Side-chain choices for an antibody against an acyl carrier protein

This site on an acyl carrier protein from Actinomycetes poses a mixed chemical problem. Acidic, basic and hydrophobic side chains lie close together on its helices, and the adjoining loops expose backbone. A binder must cover the nonpolar surface while accommodating the charges beside it.

Target sequence: MDKTELRLDELKRIMRECGAEDAAGLDGDVLDVPFKELGLDSLAVMEIGARVERDYGVEMPDDVMDKLQTPRETLDFVNHRLPAA

Starting antibody Fv: VH: QVQLVQSGAEVKKPGASVKVSCKASGYTFTDYAMHWVRQAPGQGLEWIGWILLSDGFTYYNQKFKNRVTMTRDTSTSTAYMELSRLRSEDTAVYYCAREGKSGGNNTLGLDIWGQGTTLTVSS VL: DIQMTQSPSSLSASVGDRVTITCKASQSVNFQGVNLLNWYQQKPGKAPKLLIYAASNLQSGVPSRFSGSGSGTDFTLTISPVQAEDFATYYCQQGNYDPYTFGAGTKLELK

Co-folded model of the target and the binder:
Amino acid sequence: MDKTELRLDELKRIMRECGAEDAAGLDGDVLDVPFKELGLDSLAVMEIGARVERDYGVEMPDDVMDKLQTPRETLDFVNHRLPAA
Amino acid sequence: QVQLVQSGAEVKKPGASVKVSCKASGYTFTDYAMHWVRQAPGQGLEWIGWILLSDGFTYYNQKFKNRVTMTRDTSTSTAYMELSRLRSEDTAVYYCAREGKSGGNNTLGLDIWGQGTTLTVSS
Amino acid sequence: DIQMTQSPSSLSASVGDRVTITCKASQSVNFQGVNLLNWYQQKPGKAPKLLIYAASNLQSGVPSRFSGSGSGTDFTLTISPVQAEDFATYYCQQGNYDPYTFGAGTKLELK
């Protein structure tokens, strides 16, 4: 209920649900692996952003989504915007 | 003890670029976001953007996004803002400001400000 | 962009008065129960100084005669009693939506 932090395990779940059913390597340490190398194309990344925006209430504009290349950058951006991070 | 010290005043011609520095001391530089805000003479405050000092991720006000670049050097605890293709309406005082935290919670208030850097753009 | 409307644009007061400044956001600035609305004081030739964060929290080192209230879209800064050092310009600022936006300011002058 309280969405005070986006964690890597939750981001991985979102990534799998948004079009990476068989994305190789999601089960390992992916924090600094670019989304492109995880098998996630630009449409999948935009869907991830839309899902995060819906679930956490953090604005994820297209120009931010174009610049986010890794799970780490995504976590850092989202958690900076959450008041209780 | 905690402070932000900015580089000195600049005078530029239209079309030039300026790079303003903001050196932090008294706290752990990479734990915070840094914002840049400007104030034209006799006017209010205008937000330019922020940078996450840990990884360098930037977010800019769309008004400036094609002309502004924010960077940092973690070895010197210094943030930078560069504004290109200057126009006379860019004449303002430019501030760096730290986004504060309270008891482990982000406050999203700008709790420490630099002294300001005056930029004059004249033809 | 979210618009922040301050009123009044200026007011005069005497030392000892109670002063109220209002700030209205064009959209709610409440994020998950936290109102991301801050108040700053600025004196001529100086950088702004944070007074109140998250609508009602007093910044460390700020006198208790400053207080903030409100929620959602409507916010108030109260100074009671006004002191000689309080004559300045006051800005509200929202941090819920990018771009962050400031009100146009309220100038508090000695009567």

All structures and outcomes here are computed predictions, untested by experiment. Antibody residues are marked HC (heavy chain) or LC (light chain) and numbered sequentially along each chain; unmarked residues belong to the target. Each round is built on and compared with the best design so far, called the template.

Round 1 combines HC G104W in CDR-H3 with LC F31L in CDR-L1. The predicted change is neutral, so the template stays. Either residue at HC 104 only grazes A85. LC L31 keeps the phenylalanine's packing against G57 and P83 but loses V58 and L82, suggesting that a smaller hydrophobe may suffice here.

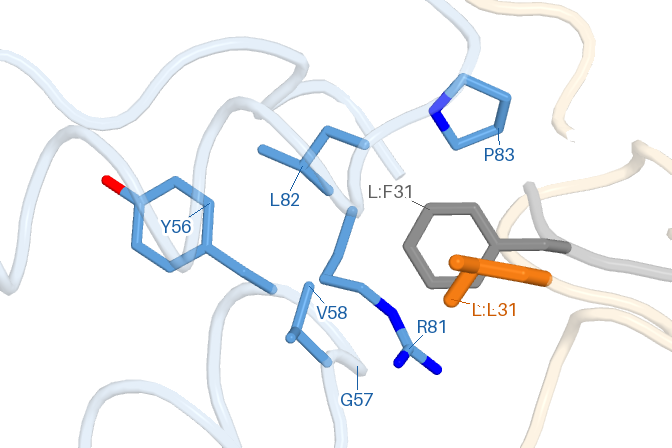
LC F31L is shown with the old side chain gray, the new one orange, and target Y56, G57, V58, R81, L82 and P83 blue. Here and below, any dashes link polar atoms that lie close in one sampled model; the text counts only contacts that most of the models share.

Round 2 pairs HC W50Y in CDR-H2 with LC Q32L in CDR-L1. Predicted affinity declines from the template. HC W50 lies against F77 and H80, and LC Q32 hydrogen-bonds to the Y56 backbone. Tyrosine offers less surface and a leucine side chain cannot make that bond, but the variant has no reliable pose in which to check either explanation.

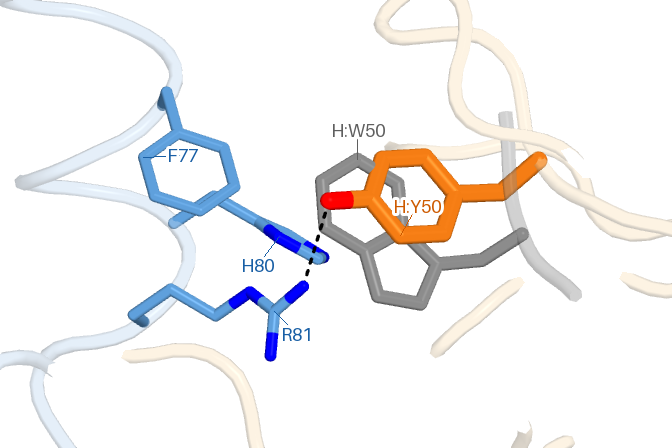
HC W50Y is shown with target F77, H80 and R81.

Round 3 makes LC Y97F and LC D98R in CDR-L3. The affinity prediction points down. In the template, LC Y97 rests against E59 and LC D98 forms a salt bridge with R81. The variant cannot be placed confidently, although an arginine facing R81 would plausibly turn attraction into repulsion.

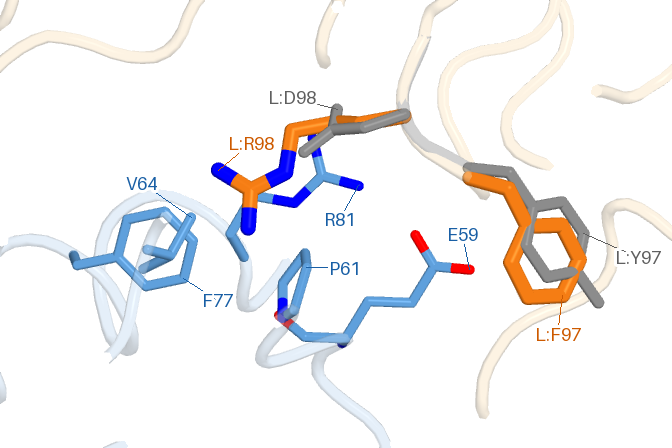
LC D98R and LC Y97F are overlaid on the template's pose near target E59, P61, V64, F77 and R81.

Round 4 introduces HC S54P in CDR-H2 and LC Q32R. Predicted affinity rises, and both enter the template. HC S54 only brushes D76, and the proline makes no steady contact. LC R32 keeps the bond to the Y56 backbone, adds one to the K3 backbone and lies against Y56, as suits a long hydrogen-bond donor. In CDR-H3, HC N106 gains a bond to the N79 backbone and HC L108 meets P83. Neither substitution can be credited alone.

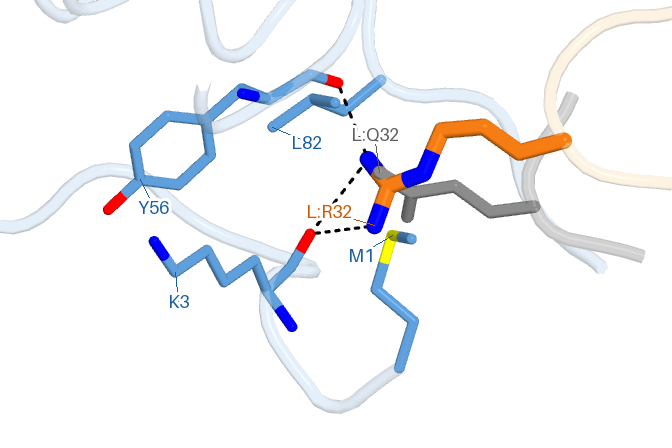
LC Q32R is shown with target M1, K3, Y56 and L82.

Round 5 tries HC Y59L in CDR-H2 with HC E99S in CDR-H3. The prediction is a large setback. In the template, HC Y59 hydrogen-bonds to D63 and contacts V64, while HC E99 bonds to H80. Leucine lacks the hydroxyl and serine may be too short, though no dependable pose confirms either loss.

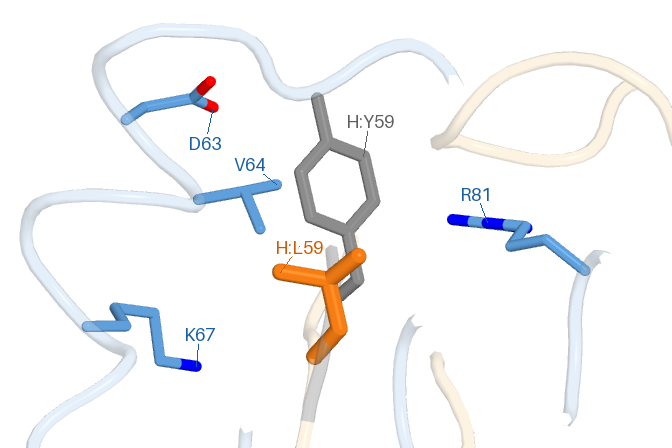
HC Y59L is shown with target D63, V64, K67 and R81.

Round 6 makes HC N105Q and HC T107I in CDR-H3. Predicted affinity improves, and both are carried forward. The longer amide at HC 105 retains contact with A84 and reaches the T4 backbone with a hydrogen bond. HC 107 goes from no steady contact to grazing A84. Elsewhere, HC D55 gains packing against D76 and HC L108 against R81, while LC Y100 loses its bond to R81. The added reach may help, but it is not tested separately.

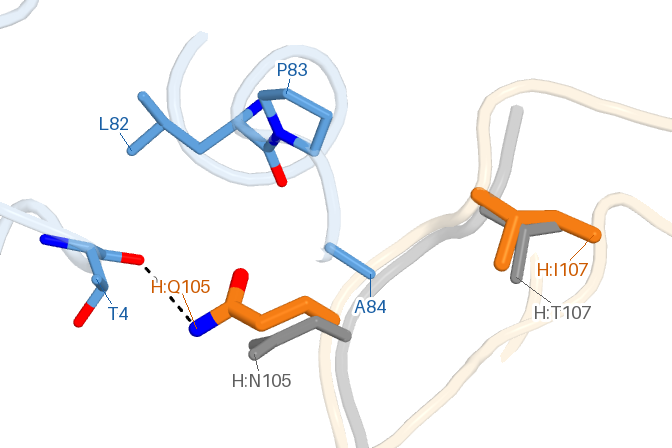
HC N105Q and HC T107I are shown with target T4, L82, P83 and A84.

Round 7 combines HC D55W in CDR-H2 with LC R32F. Modelled affinity is sharply down. Tryptophan removes a negative charge beside D76 and hydrogen-bonds to it, but gives up contact with R72 and E73. Phenylalanine touches Y56 and G57 without the arginine's backbone bond. Bulk at the first position, the missing donor at the second, or both could be responsible.

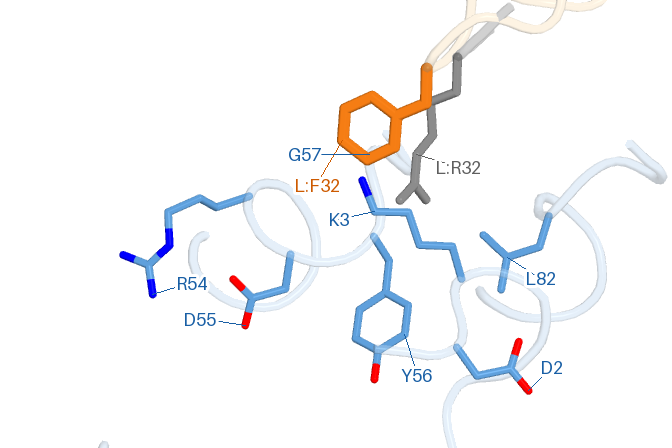
LC R32F is shown with target D2, K3, Y56, G57 and L82.

Round 8 pairs HC L52S in CDR-H2 with HC E99S. Predicted affinity falls steeply. HC L52 covers D76 and H80, and HC E99 bonds to H80, so shortening both probably leaves that histidine poorly held. The variant's pose is uncertain.

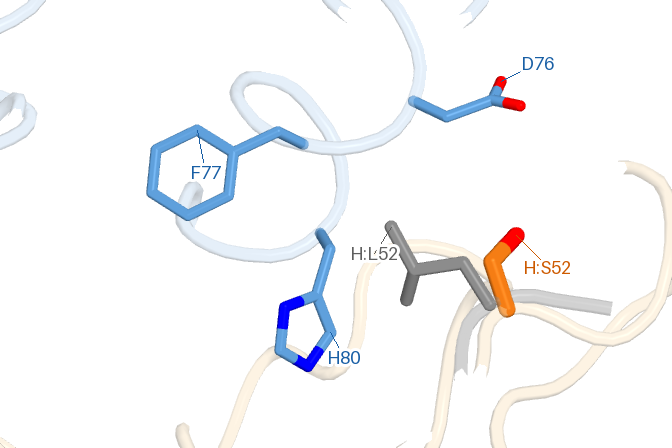
HC L52S is overlaid on the template's pose near target D76, F77 and H80.

Round 9 tests LC D98G alone. The result is a predicted setback. Glycine loses the salt bridge to R81 and makes no steady contact, and heavy-chain contacts with D63, D76 and N79 also lapse. Together with round 3, this suggests that R81 favors an acidic partner here.

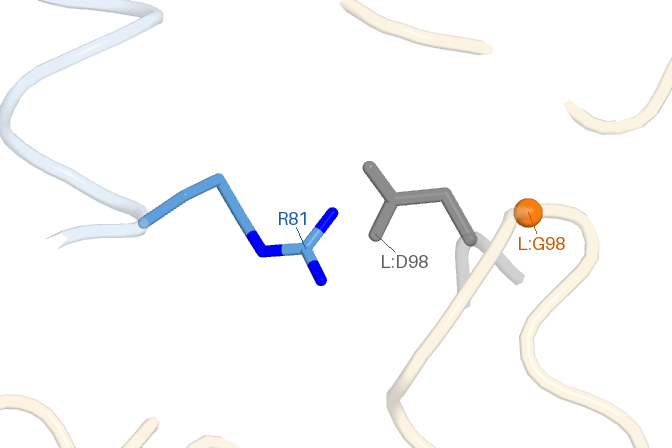
LC D98G is shown with target R81.

Round 10 makes LC L36F in CDR-L1. Computed affinity declines greatly. Both side chains contact P83, but HC N106 loses its bonds to the N79 and A84 backbones, and HC L108 leaves R81. The larger ring may displace CDR-H3, so a contact that survives locally can still be costly nearby.

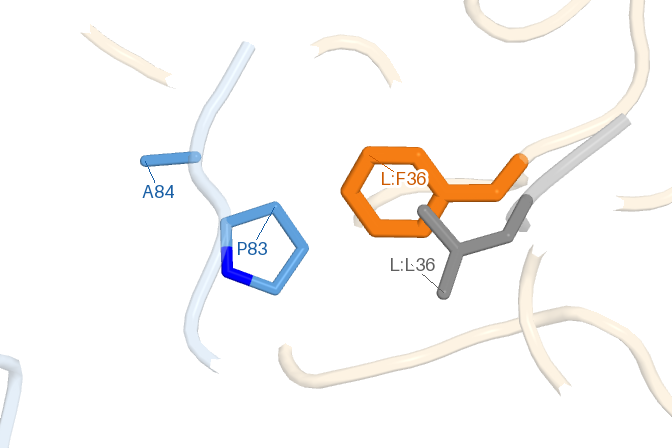
LC L36F is shown with target P83 and A84.

Round 11 combines HC F57Y in CDR-H2 with HC S102G in CDR-H3. The affinity prediction is far lower. HC F57 sits against V64, K67, L68 and E73; tyrosine bonds to the V64 backbone, keeps K67 and L68, and trades E73 for F77. HC Q62 loses its bond to D63, while HC 102 only skims A84 either way. These contacts do not readily explain so large a loss.

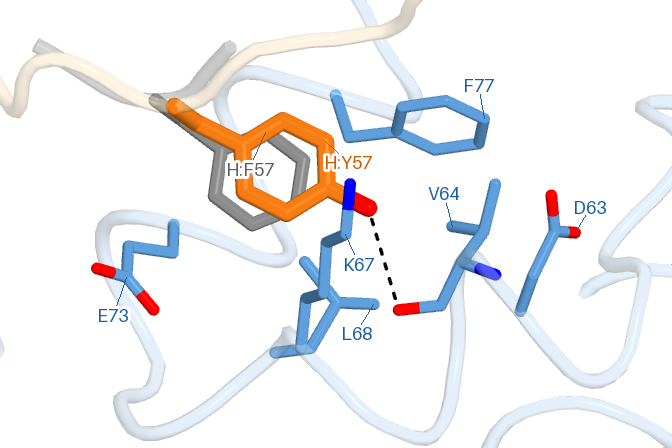
HC F57Y is shown with target D63, V64, K67, L68, E73 and F77.

Round 12 tests HC W50Y by itself. Predicted affinity falls. Tyrosine keeps H80 but loses F77, and HC F57 shifts from E73 to F77. The broader tryptophan ring appears better able to span F77 and H80.

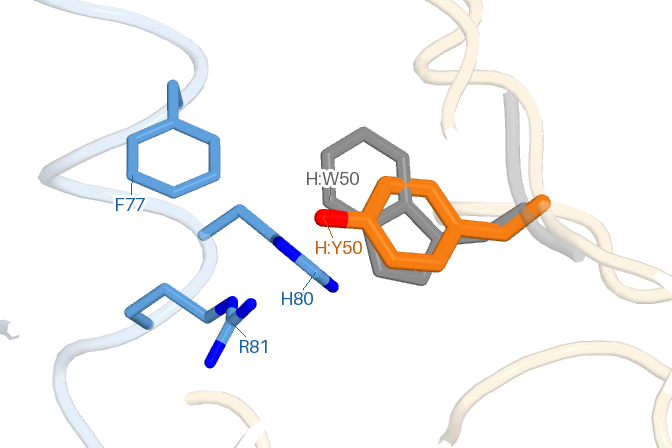
HC W50Y is shown beside target F77, H80 and R81.

Round 13 introduces LC F31D and, in CDR-L2, LC N57D. The modelled outcome is a large setback. LC 31 exchanges its packing against G57, V58, L82 and P83 for glancing contact with R81 and P83, and LC L36 loses P83. LC 57 gives up only a faint touch on A85. A short, charged group on a nonpolar patch is the likelier cause, though it is not isolated.

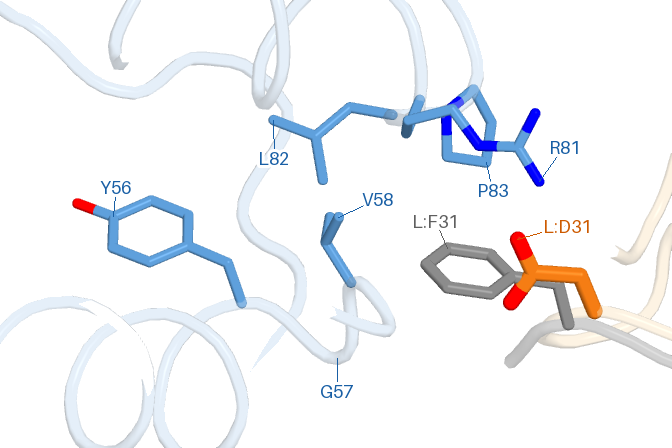
LC F31D is shown with target Y56, G57, V58, R81, L82 and P83.

Round 14 pairs HC F57Y with HC N106L. Predicted affinity declines steeply. In the template, HC N106 bonds to the backbones of N79, H80 and A84, and leucine has no amide to contribute to that network. The tyrosine again brings a hydroxyl toward V64 and L68. Either could be costly, and the variant has no trustworthy pose to inspect.

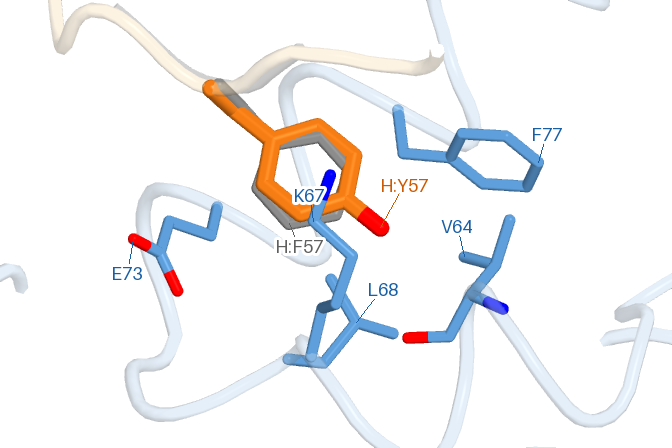
HC F57Y is overlaid on the template's pose near target V64, K67, L68, E73 and F77.

Round 15 makes LC R32L. Expected affinity is down. Leucine loses the bond to the Y56 backbone and only brushes Y56 and L82. In line with rounds 2 and 7, this position seems to favor a hydrogen-bond donor over a hydrophobe.

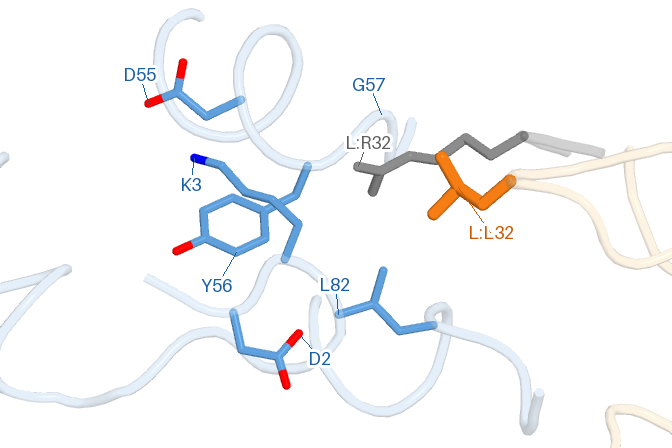
LC R32L is shown with target D2, K3, Y56, G57 and L82.

Round 16 tests LC Y100Q in CDR-L3. Predicted affinity stays about level, and the template is retained. The tyrosine by now only grazes H80 and R81, and glutamine grazes R81, so there is apparently little to lose. HC L108 also leaves R81 without evident cost.

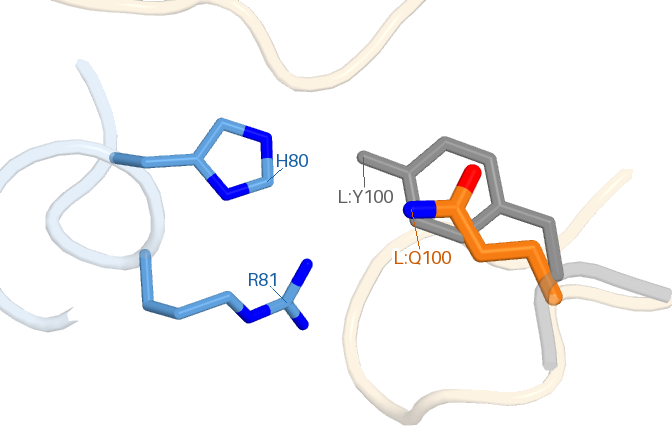
LC Y100Q is shown with target H80 and R81.

Round 17 combines HC Q105Y with LC N96E in CDR-L3. The prediction is a setback. Tyrosine lies against T4 and A84 but lacks the glutamine's bond to the T4 backbone. LC 96 bonds to R81 through its own backbone in both versions, so the new charge gains no salt bridge. Either substitution could account for the loss.

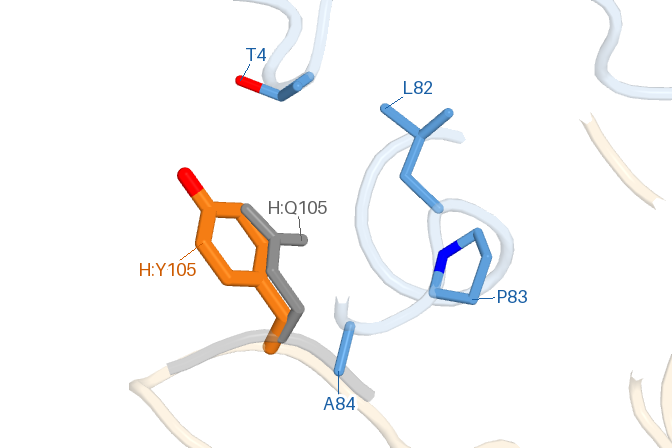
HC Q105Y is shown with target T4, L82, P83 and A84.

Round 18 makes HC D55S. Predicted affinity improves greatly, and the variant becomes the template. Serine keeps the packing against R72, E73 and D76, removes the like charge beside D76, and hydrogen-bonds to it through both side chain and backbone. HC P54 now meets D76, and HC L52 and HC F57 reach F77, although HC Q62 loses its bond to D63. Charge relief probably helps. Since tryptophan also removes the charge in the unfavorable pair of round 7, small size may matter too.

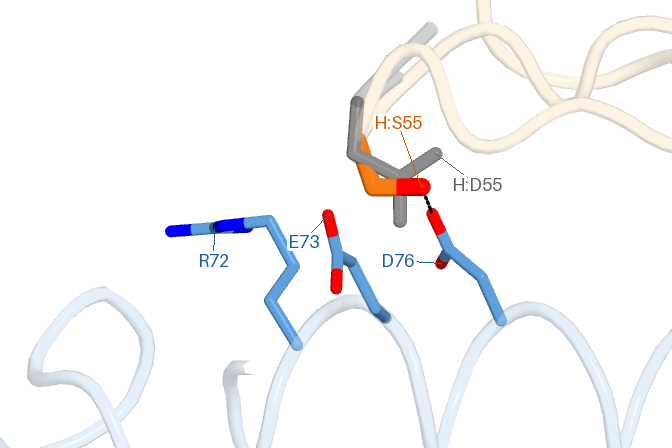
HC D55S is shown with target R72, E73 and D76.

The best design carries HC S54P, HC D55S, HC N105Q, HC T107I and LC Q32R, and is predicted to bind far better than the start. In its confidently modelled interface, LC R32 also forms a salt bridge with D2, while HC Q105 retains only its packing against A84.

Final sequence: VH: QVQLVQSGAEVKKPGASVKVSCKASGYTFTDYAMHWVRQAPGQGLEWIGWILLPSGFTYYNQKFKNRVTMTRDTSTSTAYMELSRLRSEDTAVYYCAREGKSGGQNILGLDIWGQGTTLTVSS VL: DIQMTQSPSSLSASVGDRVTITCKASQSVNFRGVNLLNWYQQKPGKAPKLLIYAASNLQSGVPSRFSGSGSGTDFTLTISPVQAEDFATYYCQQGNYDPYTFGAGTKLELK

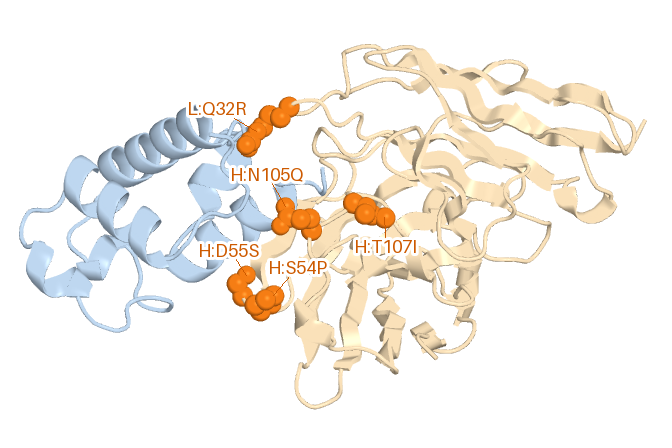
The whole final complex is shown with the target pale blue, the binder pale orange, and side chains that differ from the start as orange spheres.

For this target, the predictions favor hydrophobic cover over V64, L68, F77 and H80 from HC W50, HC L52 and HC F57, with a small, neutral hydrogen-bonding residue at HC 55 facing D76. They favor an acid at LC 98 for R81, a long donor at LC 32 for the Y56 backbone, a hydrophobe at LC 31 and leucine at LC 36. The polar contacts of HC Y59, HC E99 and HC N106 appear worth keeping, as does glutamine at HC 105, although that evidence comes from paired substitutions. HC 104 and LC 100 seem more tolerant. The predictions argue against an acid beside D76 or at LC 31, a base facing R81, a smaller ring at HC 50, a hydrophobe at LC 32, extra bulk at LC 36 and, less certainly, a hydroxyl on the ring at HC 57.